Designing a nanobody against glycine cleavage system H protein

The target is the glycine cleavage system H protein of Chlorobium chlorochromatii. H proteins use an attached lipoyl group to shuttle intermediates between the enzymes that break down glycine.

Target sequence: MTIPEDLRYTKDHEWMKLLDDGTALVGITDFAQSELGDIVFVELKADGTTLKTHESFGTVEAVKTVADLFAPVAGEIVASNPELASAEVVNQDPYNAWLIKMKVANPAEVEALLDAAAYRQLIGE

Starting nanobody (VHH) sequence: QVQLVESGGALVQPGGSLRLSCAASGFIFIIRFMRWYRQAPGKEREWVAGISIRSGRASYEDSVEGRFTISRDDARNTVYLQMNSLKPEDTAVYYCAAVRLLGFRRPDYYWGQGTQVTVSS

Modelled complex:
Amino acid sequence: MTIPEDLRYTKDHEWMKLLDDGTALVGITDFAQSELGDIVFVELKADGTTLKTHESFGTVEAVKTVADLFAPVAGEIVASNPELASAEVVNQDPYNAWLIKMKVANPAEVEALLDAAAYRQLIGE
Amino acid sequence: QVQLVESGGALVQPGGSLRLSCAASGFIFIIRFMRWYRQAPGKEREWVAGISIRSGRASYEDSVEGRFTISRDDARNTVYLQMNSLKPEDTAVYYCAAVRLLGFRRPDYYWGQGTQVTVSS
Repeated sequence: MTIPEDLRYTKDHEWMKLLDDGTALVGITDFAQSELGDIVFVELKADGTTLKTHESFGTVEAVKTVADLFAPVAGEIVASNPELASAEVVNQDPYNAWLIKMKVANPAEVEALLDAAAYRQLIGE
Repeated sequence: QVQLVESGGALVQPGGSLRLSCAASGFIFIIRFMRWYRQAPGKEREWVAGISIRSGRASYEDSVEGRFTISRDDARNTVYLQMNSLKPEDTAVYYCAAVRLLGFRRPDYYWGQGTQVTVSS
């Protein structure tokens, strides 16, 4: 189970990568995609949507189940990943198949998210 | 707290059509997805089709795409599965499921009793 060291994580199995320009990419972890199984569709809120911390920004529909997607930190959606037209990319390459790009309201909130070691402990059971 | 009643299952010849209904009642405002599953004798229950309550977007398992259509009637709180070009392999008990999303938890599923579809010459 791959857990990149340079990402931040949530208890709901989202990852976040803070970029140099103050935006961040958000996706779901390798653990999350494995638990969901084959993903058939990702539904995301529109660009320009303001999100509170832990507010739903979309849903993942898989063959086996469905799940909410939660904002790791507060901010605004500025883009969605066009590669999601092929939803299976989330299963195949979860750490490159980002879902949304968001403008982060407070970058310090990103620092408070789980690091790879803490996330590994969360799912390592 | 959410009750689902399926109807419309029948015996039909190959190439025929059926429309299944799933009527929902109770605390239905908490439901985010409606899904159809089916279970053939001796097999695991498998997903067939789903519809997002928020957006109305439909999704289908590959073997039924193009033949089956899921739709909803919000006024009647009813979801339909229109099944066309039926094949013997579509024979199964069809179950409606209502899906409640609960924050960080796995979703809650509410199931109907099932309705039998038999495709036989």

Numbering runs sequentially along each chain, without an antibody scheme. The site lies largely on strands and a loop of the target, where acidic Glu43, Glu61 and Asp68 sit among hydrophobic Val40, Phe41, Val63 and Val66. The binder meets it with its three variable loops, CDR1 to CDR3, and with framework residue Trp47. However plausible they seem, all the structures and binding effects here are computed predictions, not measurements. Each round makes a swap in the current lead, the best binder so far, and is judged against it.

Round 1 makes p.Gly50His in CDR2, and the result is a large predicted loss. Gly50 only grazes target Glu61, and the histidine variant cannot be placed on the target with confidence. Glycine has no side chain, so there may be no room for a ring here.

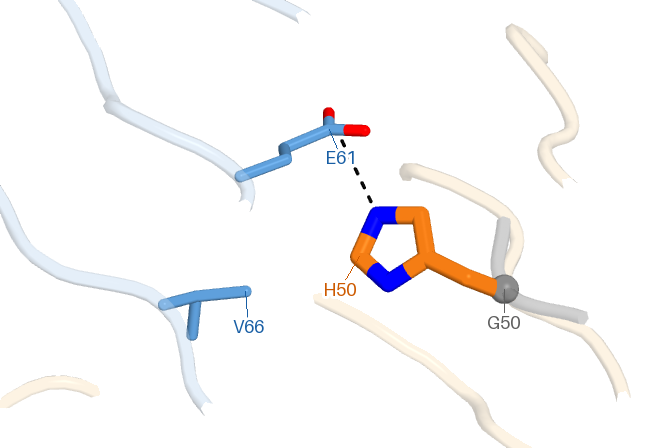
The p.Gly50His swap, with the old residue in gray, the new side chain in orange, and target Glu61 and Val66 in blue. These views use one predicted model apiece and draw its polar contacts as dashes; the text counts only contacts that most of the models share.

In round 2, p.Arg57Lys in CDR2 ranks lower. Arg57 rests against target Phe41, whereas the lysine variant yields no reliable model of the complex. Both residues are positive, which suggests that arginine's flat guanidinium group matters more than its charge.

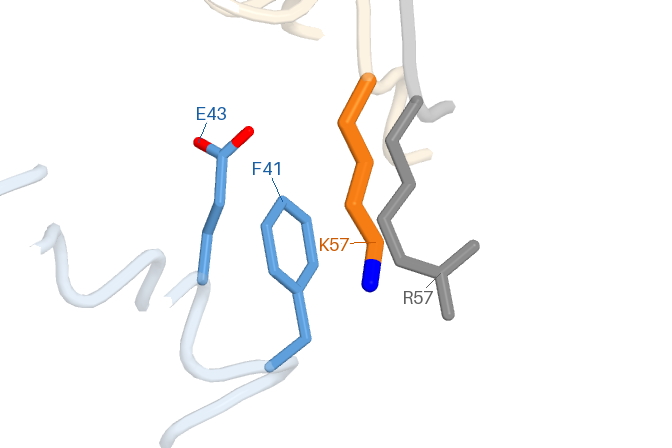
The p.Arg57Lys swap beside target Phe41 and Glu43.

Round 3 tries p.Gly103Asn in CDR3, which is predicted to impair binding. Gly103 brushes target Phe70, and with asparagine the binder's placement becomes uncertain. The loop may need glycine's smallness or backbone freedom.

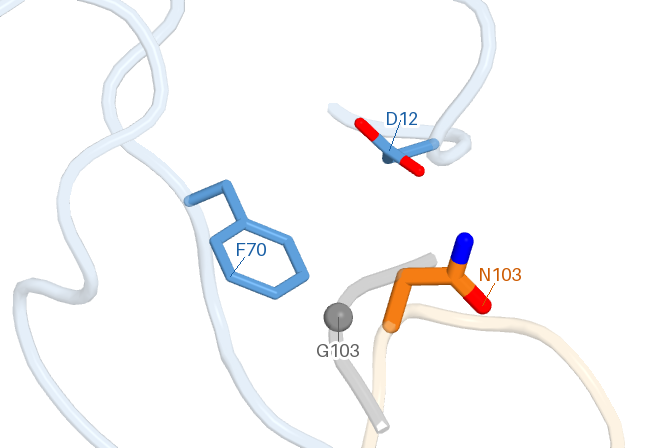
The p.Gly103Asn swap with target Asp12 and Phe70.

In round 4, p.Arg35Trp in CDR1 is predicted to be severely damaging. Arg35 forms a salt bridge with target Glu61, lies against Glu61 and Val66, and hydrogen bonds to the backbone of Ala62 and Val63. The variant has no trustworthy bound structure. Tryptophan is neutral, rigid and poorer in hydrogen bond donors, so it probably cannot sustain this network.

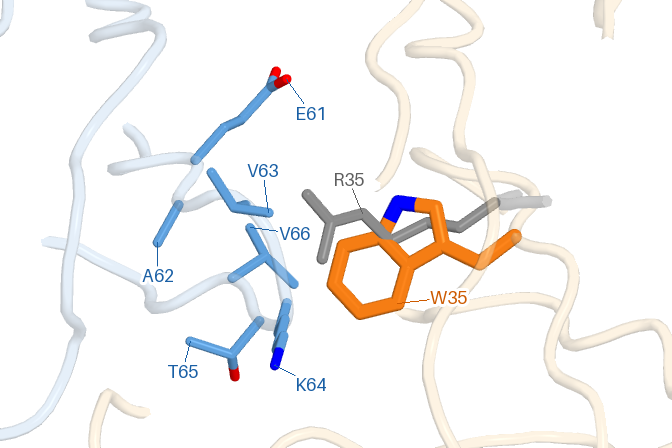
The p.Arg35Trp swap with the target stretch from Glu61 to Val66.

Round 5, p.Ser59Tyr in CDR2, ranks far lower. Ser59 also hydrogen bonds to target Glu61, and no convincing complex emerges once it is replaced. Tyrosine keeps a hydroxyl but carries it beyond a bulky ring, probably too far out to make the same bond.

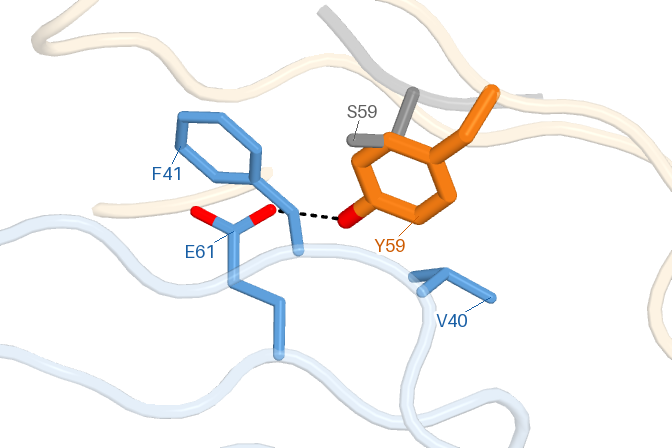
The p.Ser59Tyr swap near target Val40, Phe41 and Glu61.

In round 6, p.Ser52Tyr in CDR2 gives a predicted loss. Ser52 hydrogen bonds to target Glu43, an arrangement that suits a short polar side chain. Losing that bond is a plausible cost, though the variant's model is too uncertain to show what tyrosine does instead.

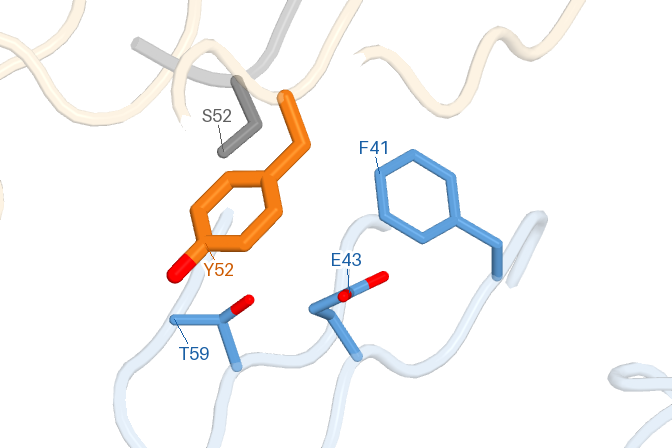
The p.Ser52Tyr swap with target Phe41, Glu43 and Thr59.

Round 7 introduces p.Phe33Arg in CDR1, and the variant is expected to be a much weaker binder. Phe33 lies across target Thr59, Glu61 and Val66, while arginine leaves the binding mode unresolved. A positive charge near Glu61 apparently cannot replace the ring's broad nonpolar face.

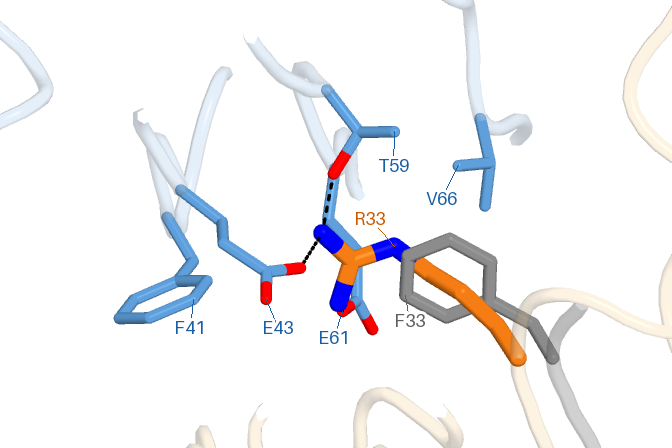
The p.Phe33Arg swap among target Phe41, Glu43, Thr59, Glu61 and Val66.

At the same position, round 8 makes p.Phe33Val, which ranks far lower and gives no dependable complex. Valine is hydrophobic but short and branched, and it probably cannot span the surface that phenylalanine covers. Size and shape seem to count here as well.

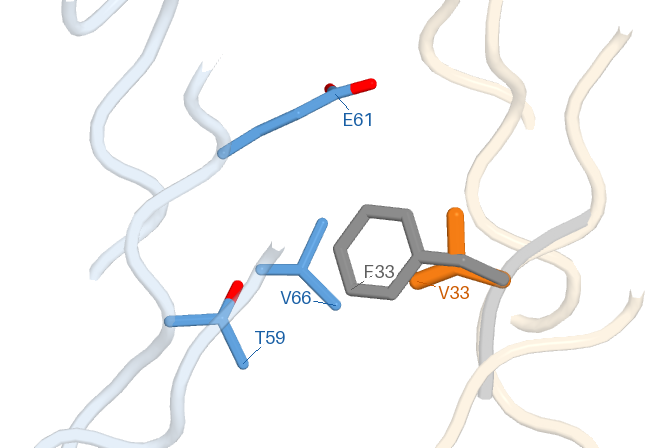
The p.Phe33Val variant laid onto the earlier design's pose, with target Thr59, Glu61 and Val66.

In round 9, p.Ser55His in CDR2 is predicted to impair binding greatly. Ser55 joins Ser52 in hydrogen bonding to target Glu43. The variant cannot be reliably positioned, and histidine, though able to donate a hydrogen bond, may be too large to reproduce serine's geometry. The starting design remains the current lead.

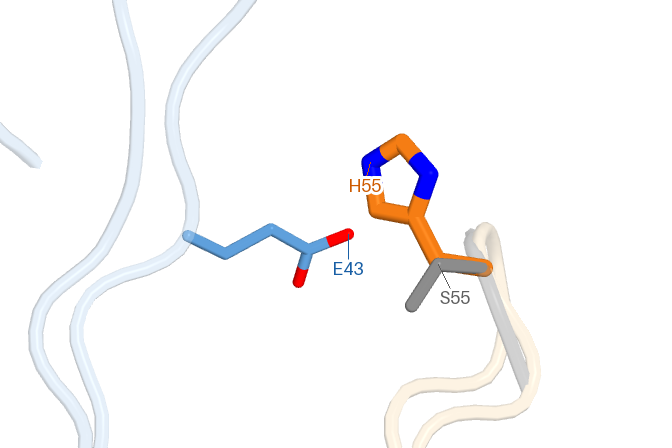
The p.Ser55His variant laid onto the earlier design's pose, with target Glu43.

Round 10 makes p.Arg57His in CDR2, a predicted gain, and this variant becomes the current lead. His57 rests against target Phe41 as arginine did, while binder Arg35 loses its close packing with target Glu61 but keeps the salt bridge. A compact, flat imidazole may fit Phe41 with less flexibility to give up, although the contacts alone do not explain the gain.

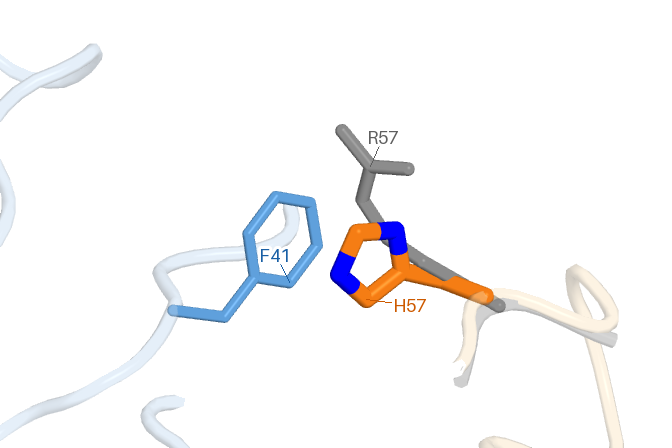
The p.Arg57His swap beside target Phe41.

In round 11, p.Arg105Leu in CDR3 is predicted to improve binding and is carried forward with His57. Arg105 has no consistent contact with the target, but Leu105 settles against its helical residues Glu35 and Leu36. Neighboring binder Phe104 also gains contact with target Ala67. Leucine suits the nonpolar Leu36 and the methylene groups of Glu35, so added hydrophobic burial is the likely benefit.

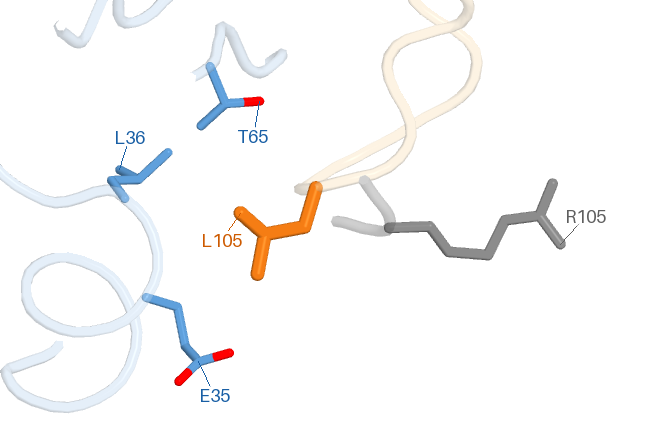
The p.Arg105Leu swap with target Glu35, Leu36 and Thr65.

Round 12 tries p.His57Tyr in CDR2, which ranks far lower, so His57 stays. Tyrosine still lies against target Phe41, and binder Tyr109 even gains a hydrogen bond to the backbone of target Lys64. These contacts do not account for the loss, but a flat side chain alone is evidently not enough at position 57.

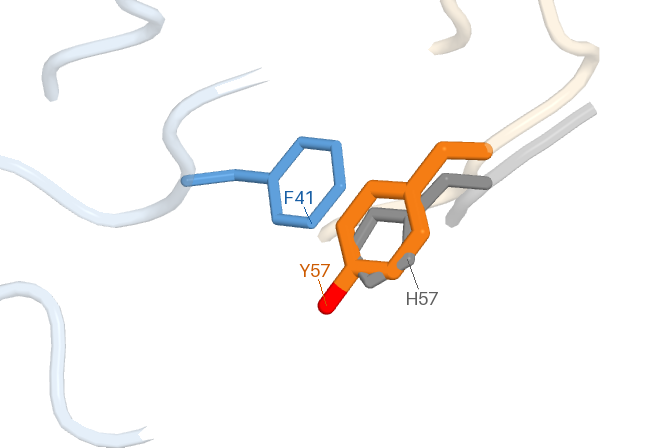
The p.His57Tyr swap beside target Phe41.

In round 13, p.Arg54Glu in CDR2 is predicted to be advantageous and joins His57 and Leu105 in the current lead. Arg54 makes only glancing contact with target Glu43, and Glu54 now puts a negative charge close to that acid. Like charges should repel, so the contacts leave this gain unexplained.

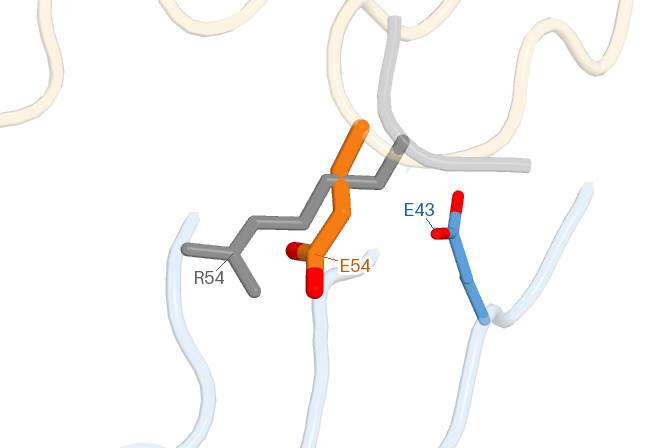
The p.Arg54Glu swap near target Glu43.

Round 14, p.Phe33Glu in CDR1, brings a large predicted loss. The ring that covers target Thr59, Glu61 and Val66 is gone, and no credible bound arrangement is found. Repulsion from Glu61 may contribute, but arginine and valine also fare badly, making the missing ring the simplest shared explanation.

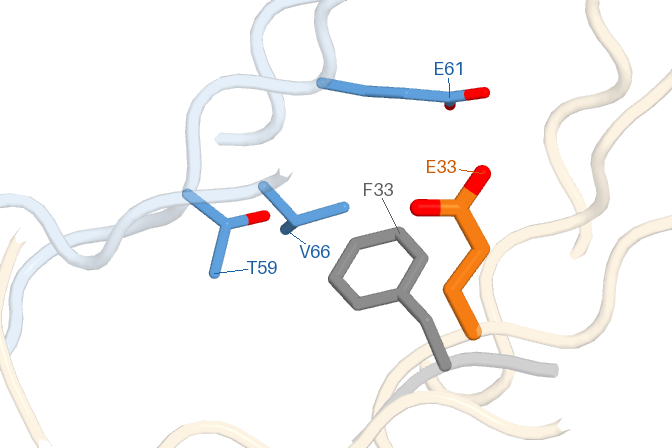
The p.Phe33Glu swap with target Thr59, Glu61 and Val66.

In round 15, p.Pro107Arg in CDR3 is predicted to be tolerated, ranking about level, and is not kept. Pro107 skims target Thr65 and Val66, whereas Arg107 lies against Thr65 and hydrogen bonds to it and to the Val66 backbone. Binder Tyr109 also gains a hydrogen bond to Thr65, binder Leu105 trades target Leu36 for His13, and binder Glu54 is no longer close to target Glu43. The new bonds may be offset by the loss of proline's rigidity or of the Leu36 contact.

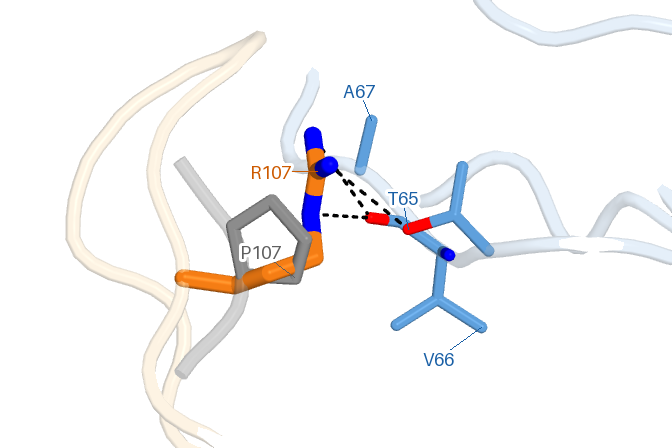
The p.Pro107Arg swap with target Thr65, Val66 and Ala67.

Round 16 makes p.Ser52Phe in CDR2, and the variant is expected to be a weaker binder. Serine's hydrogen bond to target Glu43 gives way to ring contacts with Phe41, Glu43, Thr59 and Glu61. Target Thr59 gains a hydrogen bond from binder Arg32 but loses its packing with binder Phe33, and binder Glu54 again parts from Glu43. The added bulk seems to come at the expense of better interactions.

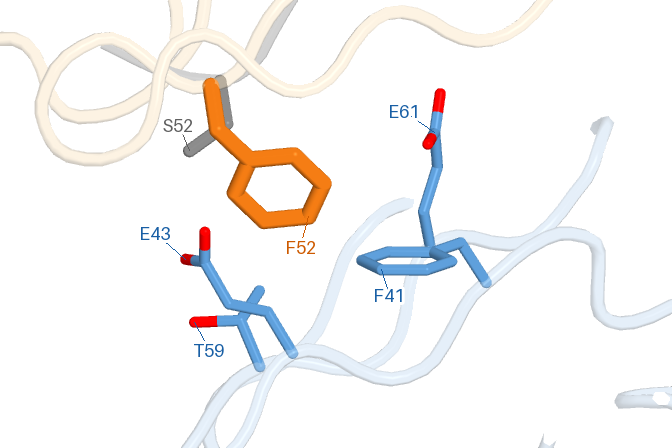
The p.Ser52Phe swap among target Phe41, Glu43, Thr59 and Glu61.

In round 17, p.Ser52Arg is predicted to be damaging. In place of serine's hydrogen bond, Arg52 lies along target Glu43, forms a salt bridge with it and hydrogen bonds to target Thr59. The close approach of binder Glu54 to Glu43 also disappears. These contacts look favorable and do not explain the loss, but tyrosine, phenylalanine and arginine all rank below serine, suggesting that this position prefers a small residue.

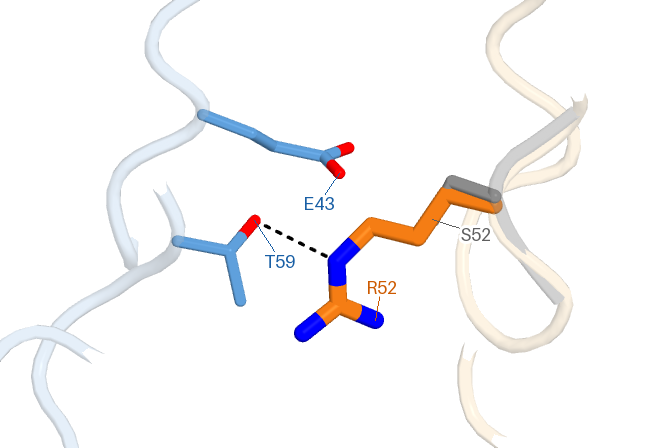
The p.Ser52Arg swap with target Glu43 and Thr59.

The best design overall is p.Arg54Glu + p.Arg57His + p.Arg105Leu. It ranks far higher than the starting nanobody, and its interface is predicted with moderate confidence.

Final sequence: QVQLVESGGALVQPGGSLRLSCAASGFIFIIRFMRWYRQAPGKEREWVAGISIESGHASYEDSVEGRFTISRDDARNTVYLQMNSLKPEDTAVYYCAAVRLLGFLRPDYYWGQGTQVTVSS

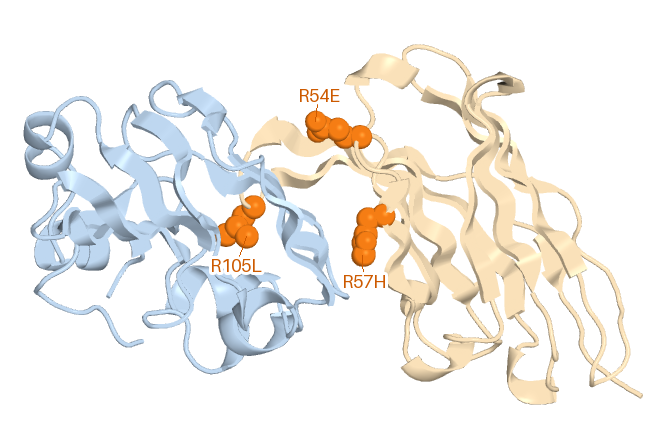
The whole final complex, with the target in pale blue, the binder in pale orange, and the side chains of p.Arg54Glu + p.Arg57His + p.Arg105Leu as orange spheres.

The predictions favor a binder that answers this target's acids with well-placed hydrogen bond donors and covers the nonpolar surface around them. In CDR1, that means the ring of Phe33 over target Thr59, Glu61 and Val66, and the guanidinium of Arg35 engaging Glu61 and the nearby backbone. In CDR2, it means small hydroxyl side chains, with Ser52 and Ser55 facing target Glu43 and Ser59 facing Glu61. Binder Arg32 pairs with target Asp68, and binder Trp47 covers target Val40 and Val63, though neither is tested by a swap.

Around this core, the predictions favor histidine at binder position 57 against target Phe41, and leucine at 105 against the target helix, beside binder Phe104 on target His13, Ala32, Leu36 and Ala67. Glutamate is preferred to arginine at binder position 54, for reasons that remain unclear. The predictions argue against enlarging the binder's Gly50, Gly103 or contact serines, replacing Phe33 or Arg35, and putting lysine or tyrosine at 57. At this site, extra contacts do not by themselves bring a predicted gain.